# Mutating a minibinder against TsaE

Our target was TsaE from Alphaproteobacteria, a protein that helps make the tRNA modification threonylcarbamoyladenosine. The site combined a hydrophobic patch of strand residues with neighbouring loops and helices rich in acidic side chains.

Here is the target: MSLTRLATIRCADEAETRGLAARLAPYLRRGDVLLLSGPIGAGKSVFARALIQTRLGAAGRQEEVPSPSFTLVQVYDDADTEIWHADLYRLGENADIAELGLDEAFDRAITIVEWPERMGAETPPGALHVTITPEPGEEARLIGFASDDPGHWHKLGLAGPAADAKAESQADG

And here is the starting binder, 67 residues in three helices: SEQYRRLMRLYVEILNVVYAARGAGMSADQYERTHRLLKELKGLWRRAEDPERFRRLYDRAAAIVAE

The two are predicted to dock like this:
């Protein structure tokens, strides 16, 4: 299935990236999968931590959400569901989603995966693909959202026109 | 269920210990810890609501530790 672009949103700095993640967090439900892509330092962990912190704060829990530097998977209690946060940067090609327990998580939890490219060819159908692209010389990030099940993700309120990318002042050659 | 959540927490803990040790080899403390966790996971299997699912996850965890 091909991915349909839902939106591209420009975040001027890290605080706006966290703010966007915090706005989306309340709409996530059990079974939702977010796949975060982008180069090292793009803000994937900033986005993931903000999502998790917002959910845990709303549930009345205040847990520190560390960067998973040497931790492959972290699991958080979010009321009557769980949030799984996986960072696959160090895996290379050594493991599949079953070994990581992610096949169990995809059905039962909110799952946030950094470096989803490391999972091989199969990503869960219906996942939200979040691509964070740094702009040269800037703290700004372009955050693209796409899915092969775009109707499901309408709940996020991201249905802006593709014209969001046209706000950039670039000449076509 | 609560049994399943506890199972998956043990599984994730084993996974994290093994992958943290990748490349450097397991220390004696890490080796002992993963085997204690496997034993605890096997204990949950005996009381499991879904013993076949627990067995599959135990087998996966044991394979990860053996690598």
């Amino acid at each position: 299935m091909s991915l349909t672009r839902l939106a591209t949103i420009r975040c001027a700095d890290e605080a706006e990236t966290r703010g966007l993640a915090a706005r989306l967090a309340p709409y996530l439900r059990r079974g939702d999968v977010l796949l975060l892509s982008g180069p090292i330092g793009a803000g994937k962990s900033v986005f993931a931590r903000a999502l998790i912190q917002t959910r845990l704060g709303a549930a009345g829990r205040q847990e520190e959400v560390p960067s998973p530097s040497f931790t492959l998977v972290q699991v958080y209690d979010d009321a009557d569901t769980e949030i799984w946060h996986a960072d696959l940067y160090r895996l290379g090609e050594n493991a599949d989603i079953a070994e990581l327990g992610l096949d169990e998580a995809f059905d039962r939890a909110i799952t946030i995966v950094e470096w989803p490219e490391r999972m091989g060819a199969e990503t869960p159908p219906g996942a939200l693909h979040v691509t964070i692209t740094p702009e040269p010389g800037e703290e700004a990030r372009l955050i693209g959202f796409a899915s092969d099940d775009p109707g499901h993700w309408h709940k996020l309120g991201l249905a802006g026109p593709a014209a969001d990318a046209k706000a950039e002042s670039q000449a076509d050659g | 269920s609560e049994q399943y959540r506890r199972l998956m927490r043990l599984y994730v803990e084993i996974l994290n210990v093994v992958y943290a040790a990748r490349g450097a080899g397991m220390s004696a403390d890490q080796y002992e810890r993963t085997h204690r966790l496997l034993k605890e996971l096997k204990g949950l299997w005996r009381r499991a609501e879904d013993p076949e699912r627990f067995r599959r996850l135990y087998d996966r965890a044991a394979a990860i530790v053996a690598e």

Every structure and change in binding that follows was computed, and none was measured. Each design mutated the incumbent, meaning the best binder up to that point.

## 1. p.Asn16Trp and p.Ile64Arg

With p.Asn16Trp and p.Ile64Arg, predicted affinity fell sharply. Binder Asn16 had hydrogen-bonded to the backbone of target Leu72 and Val73, while binder Ile64 rested against target Glu99. The mutant could not be placed reliably. Tryptophan probably could not replace the amide's bonds, but this design did not separate the mutations.

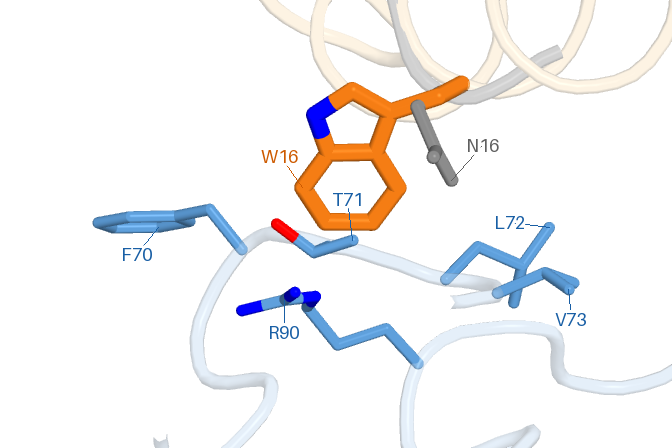
Here p.Asn16Trp is overlaid on the earlier pose, old side chain gray and new orange, with target residues including Leu72 and Val73 in blue. Each close-up shows one of several predicted models, with close polar atoms joined by dashes; the description keeps to bonds found in a majority of the models.

## 2. p.Arg53Glu and p.Ile64Lys

Under p.Arg53Glu and p.Ile64Lys, modelled affinity moved downward. Binder Arg53 had formed a salt bridge with target Glu104, although it also lay near target Arg108. No dependable binding mode emerged. Reversing that charge may have hurt, as may losing the packing of binder Ile64.

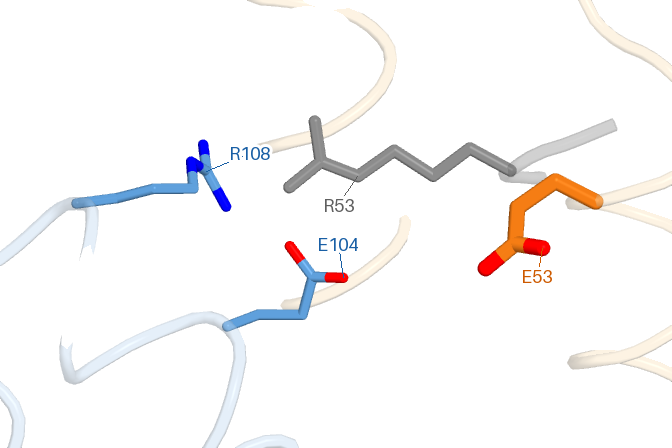
This is p.Arg53Glu beside target Glu104 and Arg108.

## 3. p.Arg53Tyr

In silico, p.Arg53Tyr lowered affinity greatly. The binder's placement was again uncertain. Neither tyrosine nor glutamate supplies a positive charge, so the bridge to target Glu104 plausibly helped hold the starting arrangement.

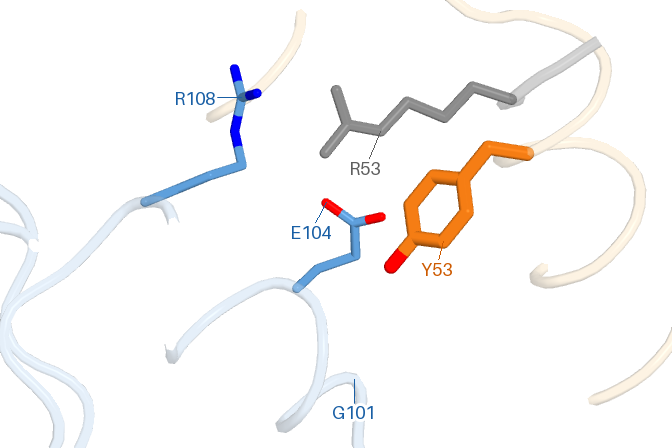
We see p.Arg53Tyr with target Gly101, Glu104 and Arg108.

## 4. p.Tyr19His

When p.Tyr19His was introduced, binding was predicted to weaken. The tyrosine, on helix 1, had touched target Leu72 and Leu91 and hydrogen-bonded to target Glu99. Histidine kept only the Leu72 contact, presumably because its smaller ring could not span that surface.

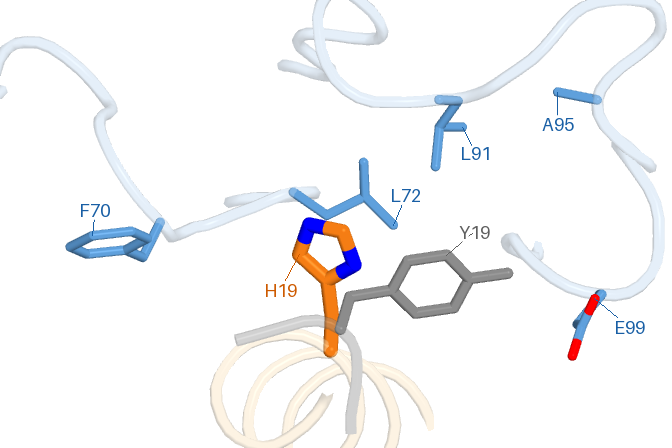
This view shows p.Tyr19His near target Leu72, Leu91 and Glu99.

## 5. p.Asn16Gly and p.Glu67Gln

With p.Asn16Gly and p.Glu67Gln, expected affinity dropped steeply. Glutamine removed a negative charge near target Glu99, while glycine removed the side chain that bonded to the target backbone. There was no trustworthy complex from which to apportion blame.

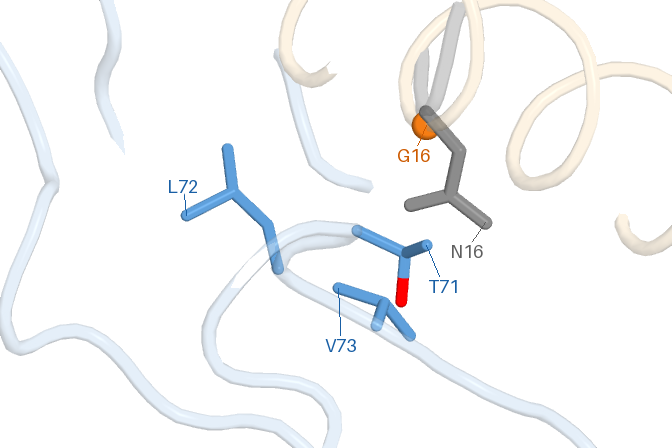
Here p.Asn16Gly appears with target Thr71, Leu72 and Val73.

## 6. p.Arg60Ala

Under p.Arg60Ala, computed affinity moved far downward. From helix 3, the arginine had bonded to the backbone of target Ala98 and paired with target Asp103. An alanine side chain can do neither, which may explain why the binder found no convincing position.

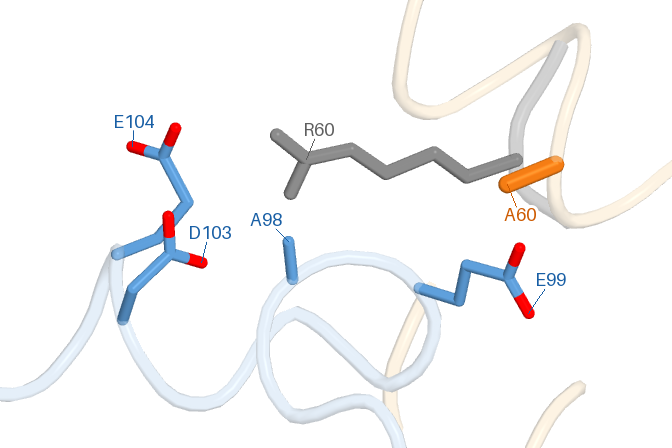
This is p.Arg60Ala near target Ala98 and Asp103.

## 7. p.Asn16Gly

In silico, p.Asn16Gly alone cut affinity severely. The pose became unreliable even with binder Glu67 untouched. Lost hydrogen bonds to target Leu72 and Val73 would account for both the glycine and tryptophan designs, and glycine may also have loosened the helix.

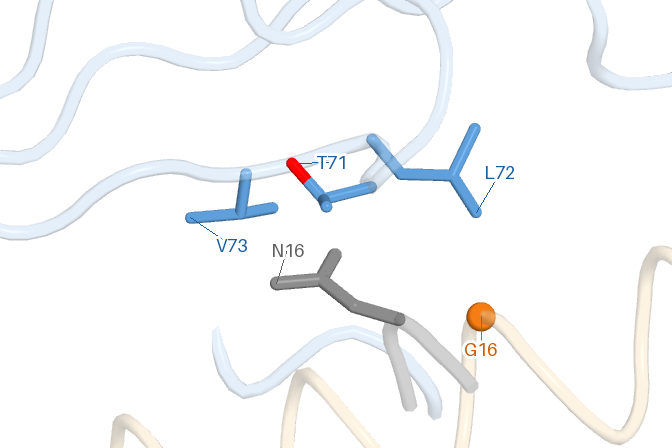
Target Thr71, Leu72 and Val73 are drawn around p.Asn16Gly.

## 8. p.Leu41Ile

When p.Leu41Ile was introduced, predicted binding improved greatly, and this design became the incumbent. Neither side chain at this helix 2 position kept contact with the target, yet the binder shifted. Its Arg5 gained a salt bridge to target Glu82, and its Met8 left target Glu104 for Val75 and Glu82. Binder Tyr4 stopped packing against target Glu104, and Arg5 lost a bond to the backbone of target Thr81. Isoleucine branches closer to the backbone than leucine, so it may have acted by repacking the binder's helices.

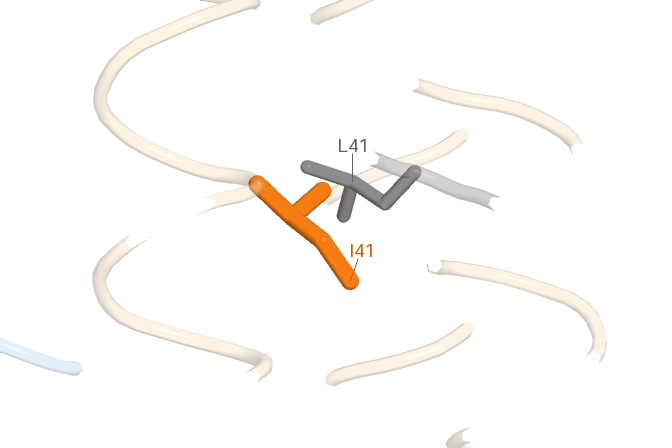
The old binder is overlaid on the new pose at p.Leu41Ile, with no target residue near enough to draw.

## 9. p.Tyr4Glu

With p.Tyr4Glu, modelled affinity decreased sharply. The tyrosine had hydrogen-bonded to target Glu104 and Arg108 and lain against that arginine. Glutamate offered only a salt bridge to Arg108, and binder Trp45 lost touch with target Gly101. A charge pair was apparently a poor trade for the ring and its hydroxyl.

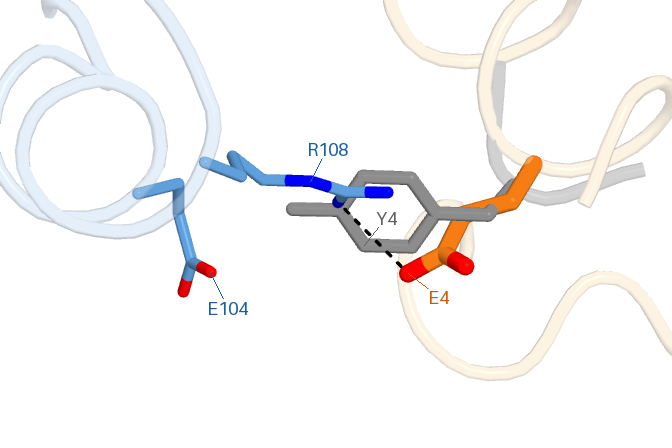
We see p.Tyr4Glu beside target Glu104 and Arg108.

## 10. p.Arg22Lys and p.Lys42Ala

Under p.Arg22Lys and p.Lys42Ala, predicted affinity plunged. In the incumbent, binder Arg22 paired with target Glu99, while binder Lys42 reached target Asp103 and the backbone of Ala98. Neither replacement held a lasting contact, and the binder moved. Even keeping the positive charge at position 22 did not preserve its bridge here.

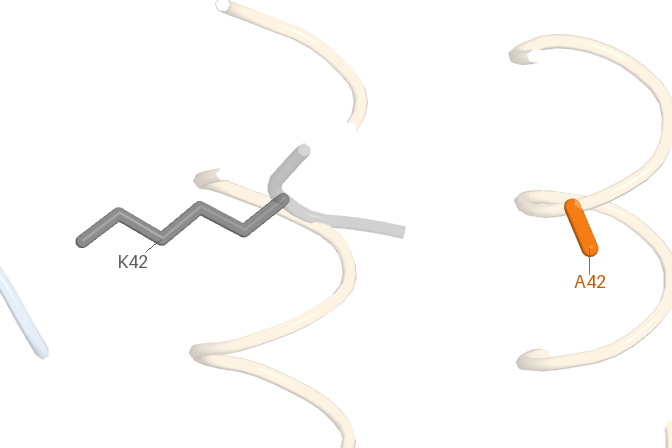
Here p.Lys42Ala is shown with the old binder overlaid on the new pose and no target residue in range.

## 11. p.Arg55Gln

In silico, p.Arg55Gln reduced affinity greatly. Neither residue at this helix 3 position consistently touched the target, so the contacts left the result unexplained.

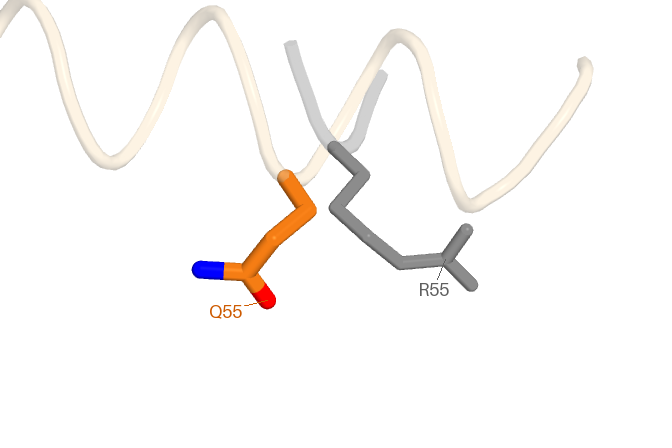
This is p.Arg55Gln, with no target residue close enough to show.

## 12. p.Arg22Met

Once p.Arg22Met was introduced, binding was expected to be much weaker. Methionine is long but uncharged, so it could not keep the salt bridge to target Glu99. That loss was a likely cause, although the complex was too uncertain to inspect.

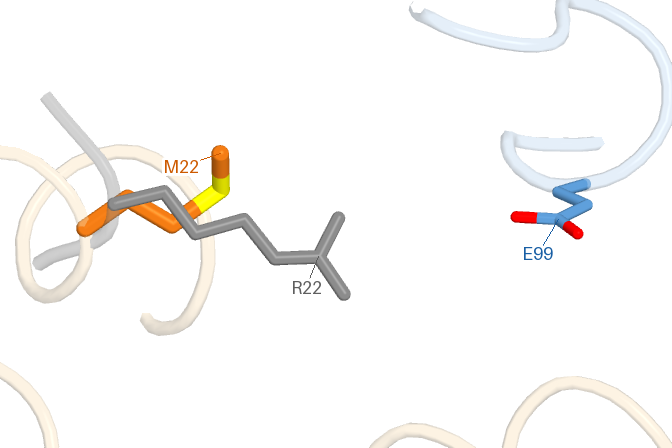
This view shows p.Arg22Met with target Glu99.

## 13. p.Arg9Tyr and p.Arg60Glu

With p.Arg9Tyr and p.Arg60Glu, predicted affinity increased, and both joined p.Leu41Ile in the incumbent. Binder position 9 exchanged a salt bridge with target Asp77 for packing against target Val75, which binder Met8 released. An aromatic ring may suit that hydrophobic strand, but neither mutation was tested alone. Binder Arg60 had already lost its starting contacts, and glutamate made none, perhaps explaining why this position could now change when alanine had earlier been so costly.

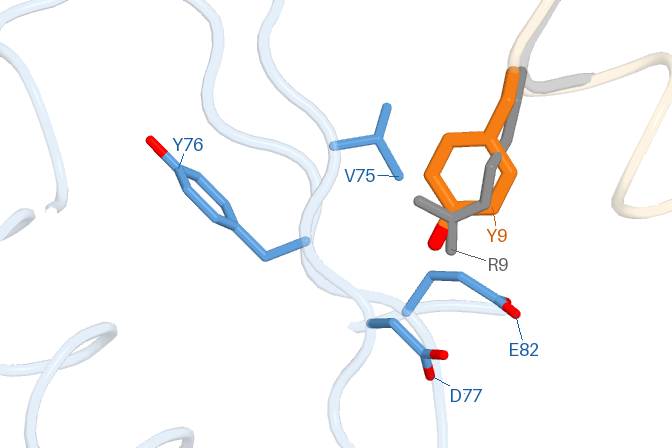
Here p.Arg9Tyr appears beside target Val75, Asp77 and Glu82.

## 14. p.Arg5His and p.Val12Glu

Under p.Arg5His and p.Val12Glu, computed affinity fell a long way. Histidine replaced salt bridges to target Asp77 and Glu82 with a hydrogen bond to Glu82. Binder Val12 had nestled against target Val73, Val75 and Trp84, and glutamate lost the tryptophan contact. A charge on that greasy patch was probably costly, though either mutation could have contributed.

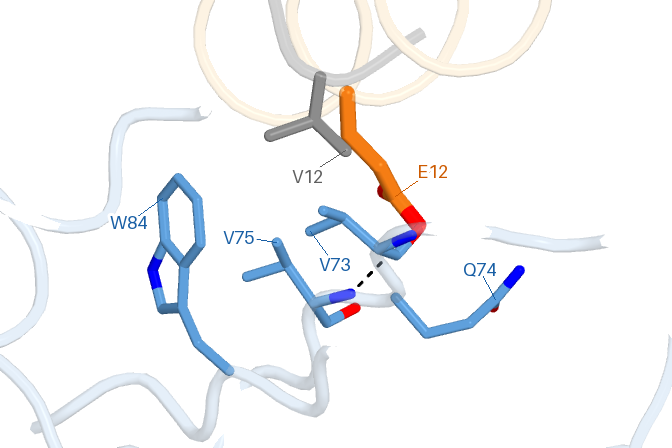
We see p.Val12Glu with target Val73, Val75 and Trp84.

## 15. p.Tyr11Pro

In silico, p.Tyr11Pro lowered affinity drastically. The tyrosine had hydrogen-bonded to the backbone of target Glu99, and the mutant had no credible placement. Besides removing that bond, proline probably disrupted helix 1, which carried much of the interface.

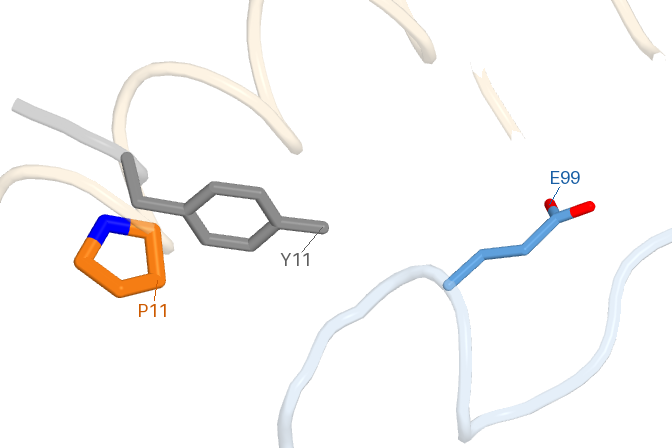
This is p.Tyr11Pro near target Glu99.

## 16. p.Met8Tyr

When p.Met8Tyr was introduced, modelled binding weakened greatly. Methionine had lain against target Glu82 and Trp84. Tyrosine added a hydrogen bond to Glu82 and reached target Val75, but gave up Trp84. A flexible fit against the tryptophan seemingly mattered more than the new contacts.

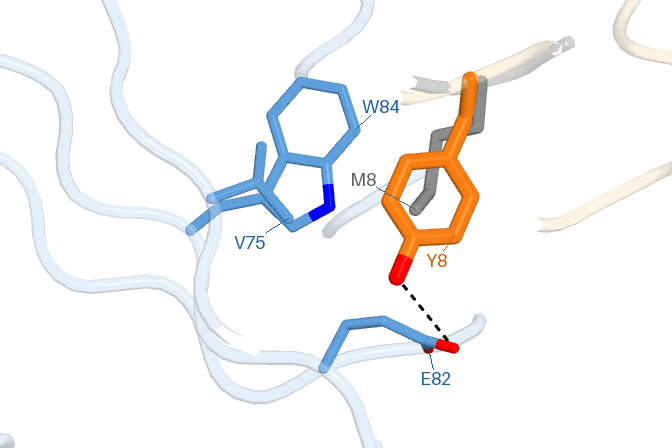
Target Val75, Glu82 and Trp84 are drawn around p.Met8Tyr.

## 17. p.Tyr19Met and p.Lys42Ala

With p.Tyr19Met and p.Lys42Ala, expected affinity decreased. Methionine still touched target Leu72 and Glu99, but lost Leu91, Leu100 and the hydrogen bond to Glu99. Alanine gave up target Ala98 and Asp103, although binder Arg46 picked up a bridge to Asp103, perhaps softening the combined loss.

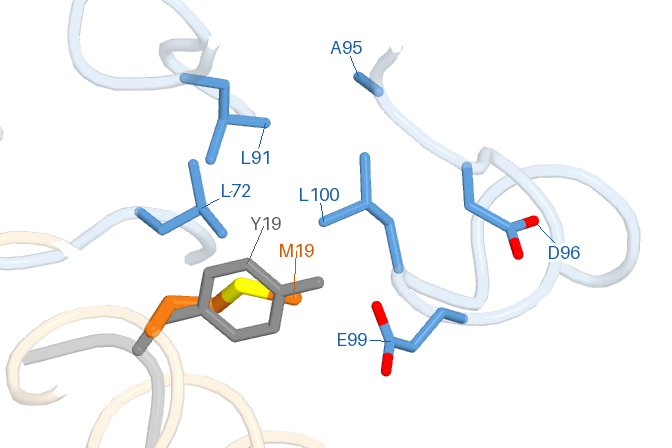
This view shows p.Tyr19Met among target Leu72, Leu91, Glu99 and Leu100.

## What the predictions favored

The best design was the thirteenth, carrying p.Arg9Tyr, p.Leu41Ile and p.Arg60Glu, and it was predicted to bind far better than the start, with a confidently modelled interface.

Here is its sequence: SEQYRRLMYLYVEILNVVYAARGAGMSADQYERTHRLLKEIKGLWRRAEDPERFRRLYDEAAAIVAE

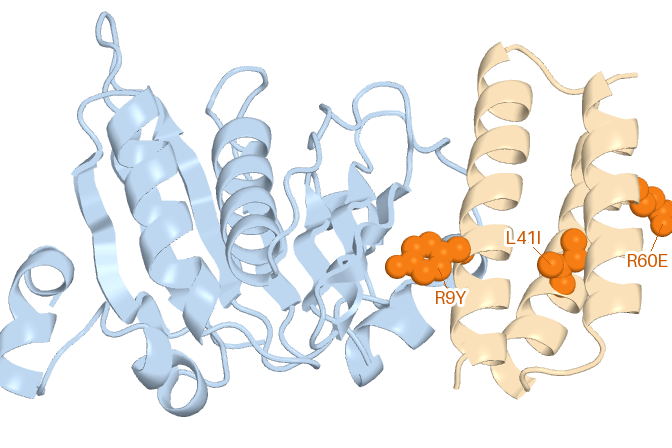
The whole complex shows the target in pale blue and the binder in pale orange, with the side chains of p.Arg9Tyr, p.Leu41Ile and p.Arg60Glu as orange spheres.

So what did this target want? Along binder helix 1, the predictions favored flexible Met8 and compact Val12 against the hydrophobic patch around target Trp84, with Tyr9 alongside. They favored an amide at binder position 16 for the target backbone, and tyrosines at positions 4 and 19 that could both pack and hydrogen-bond.

Around that patch, they favored positive side chains facing acids: binder Arg5 at target Asp77 and Glu82, binder Arg22 at target Glu99, and binder Lys42 at target Asp103. Away from the interface, they preferred binder Ile41 and Arg55, for reasons the contacts did not settle.

They argued against proline or glycine at the contact positions tried in helix 1, against charge on the hydrophobic patch, and against removing a basic side chain while it was paired with a target acid.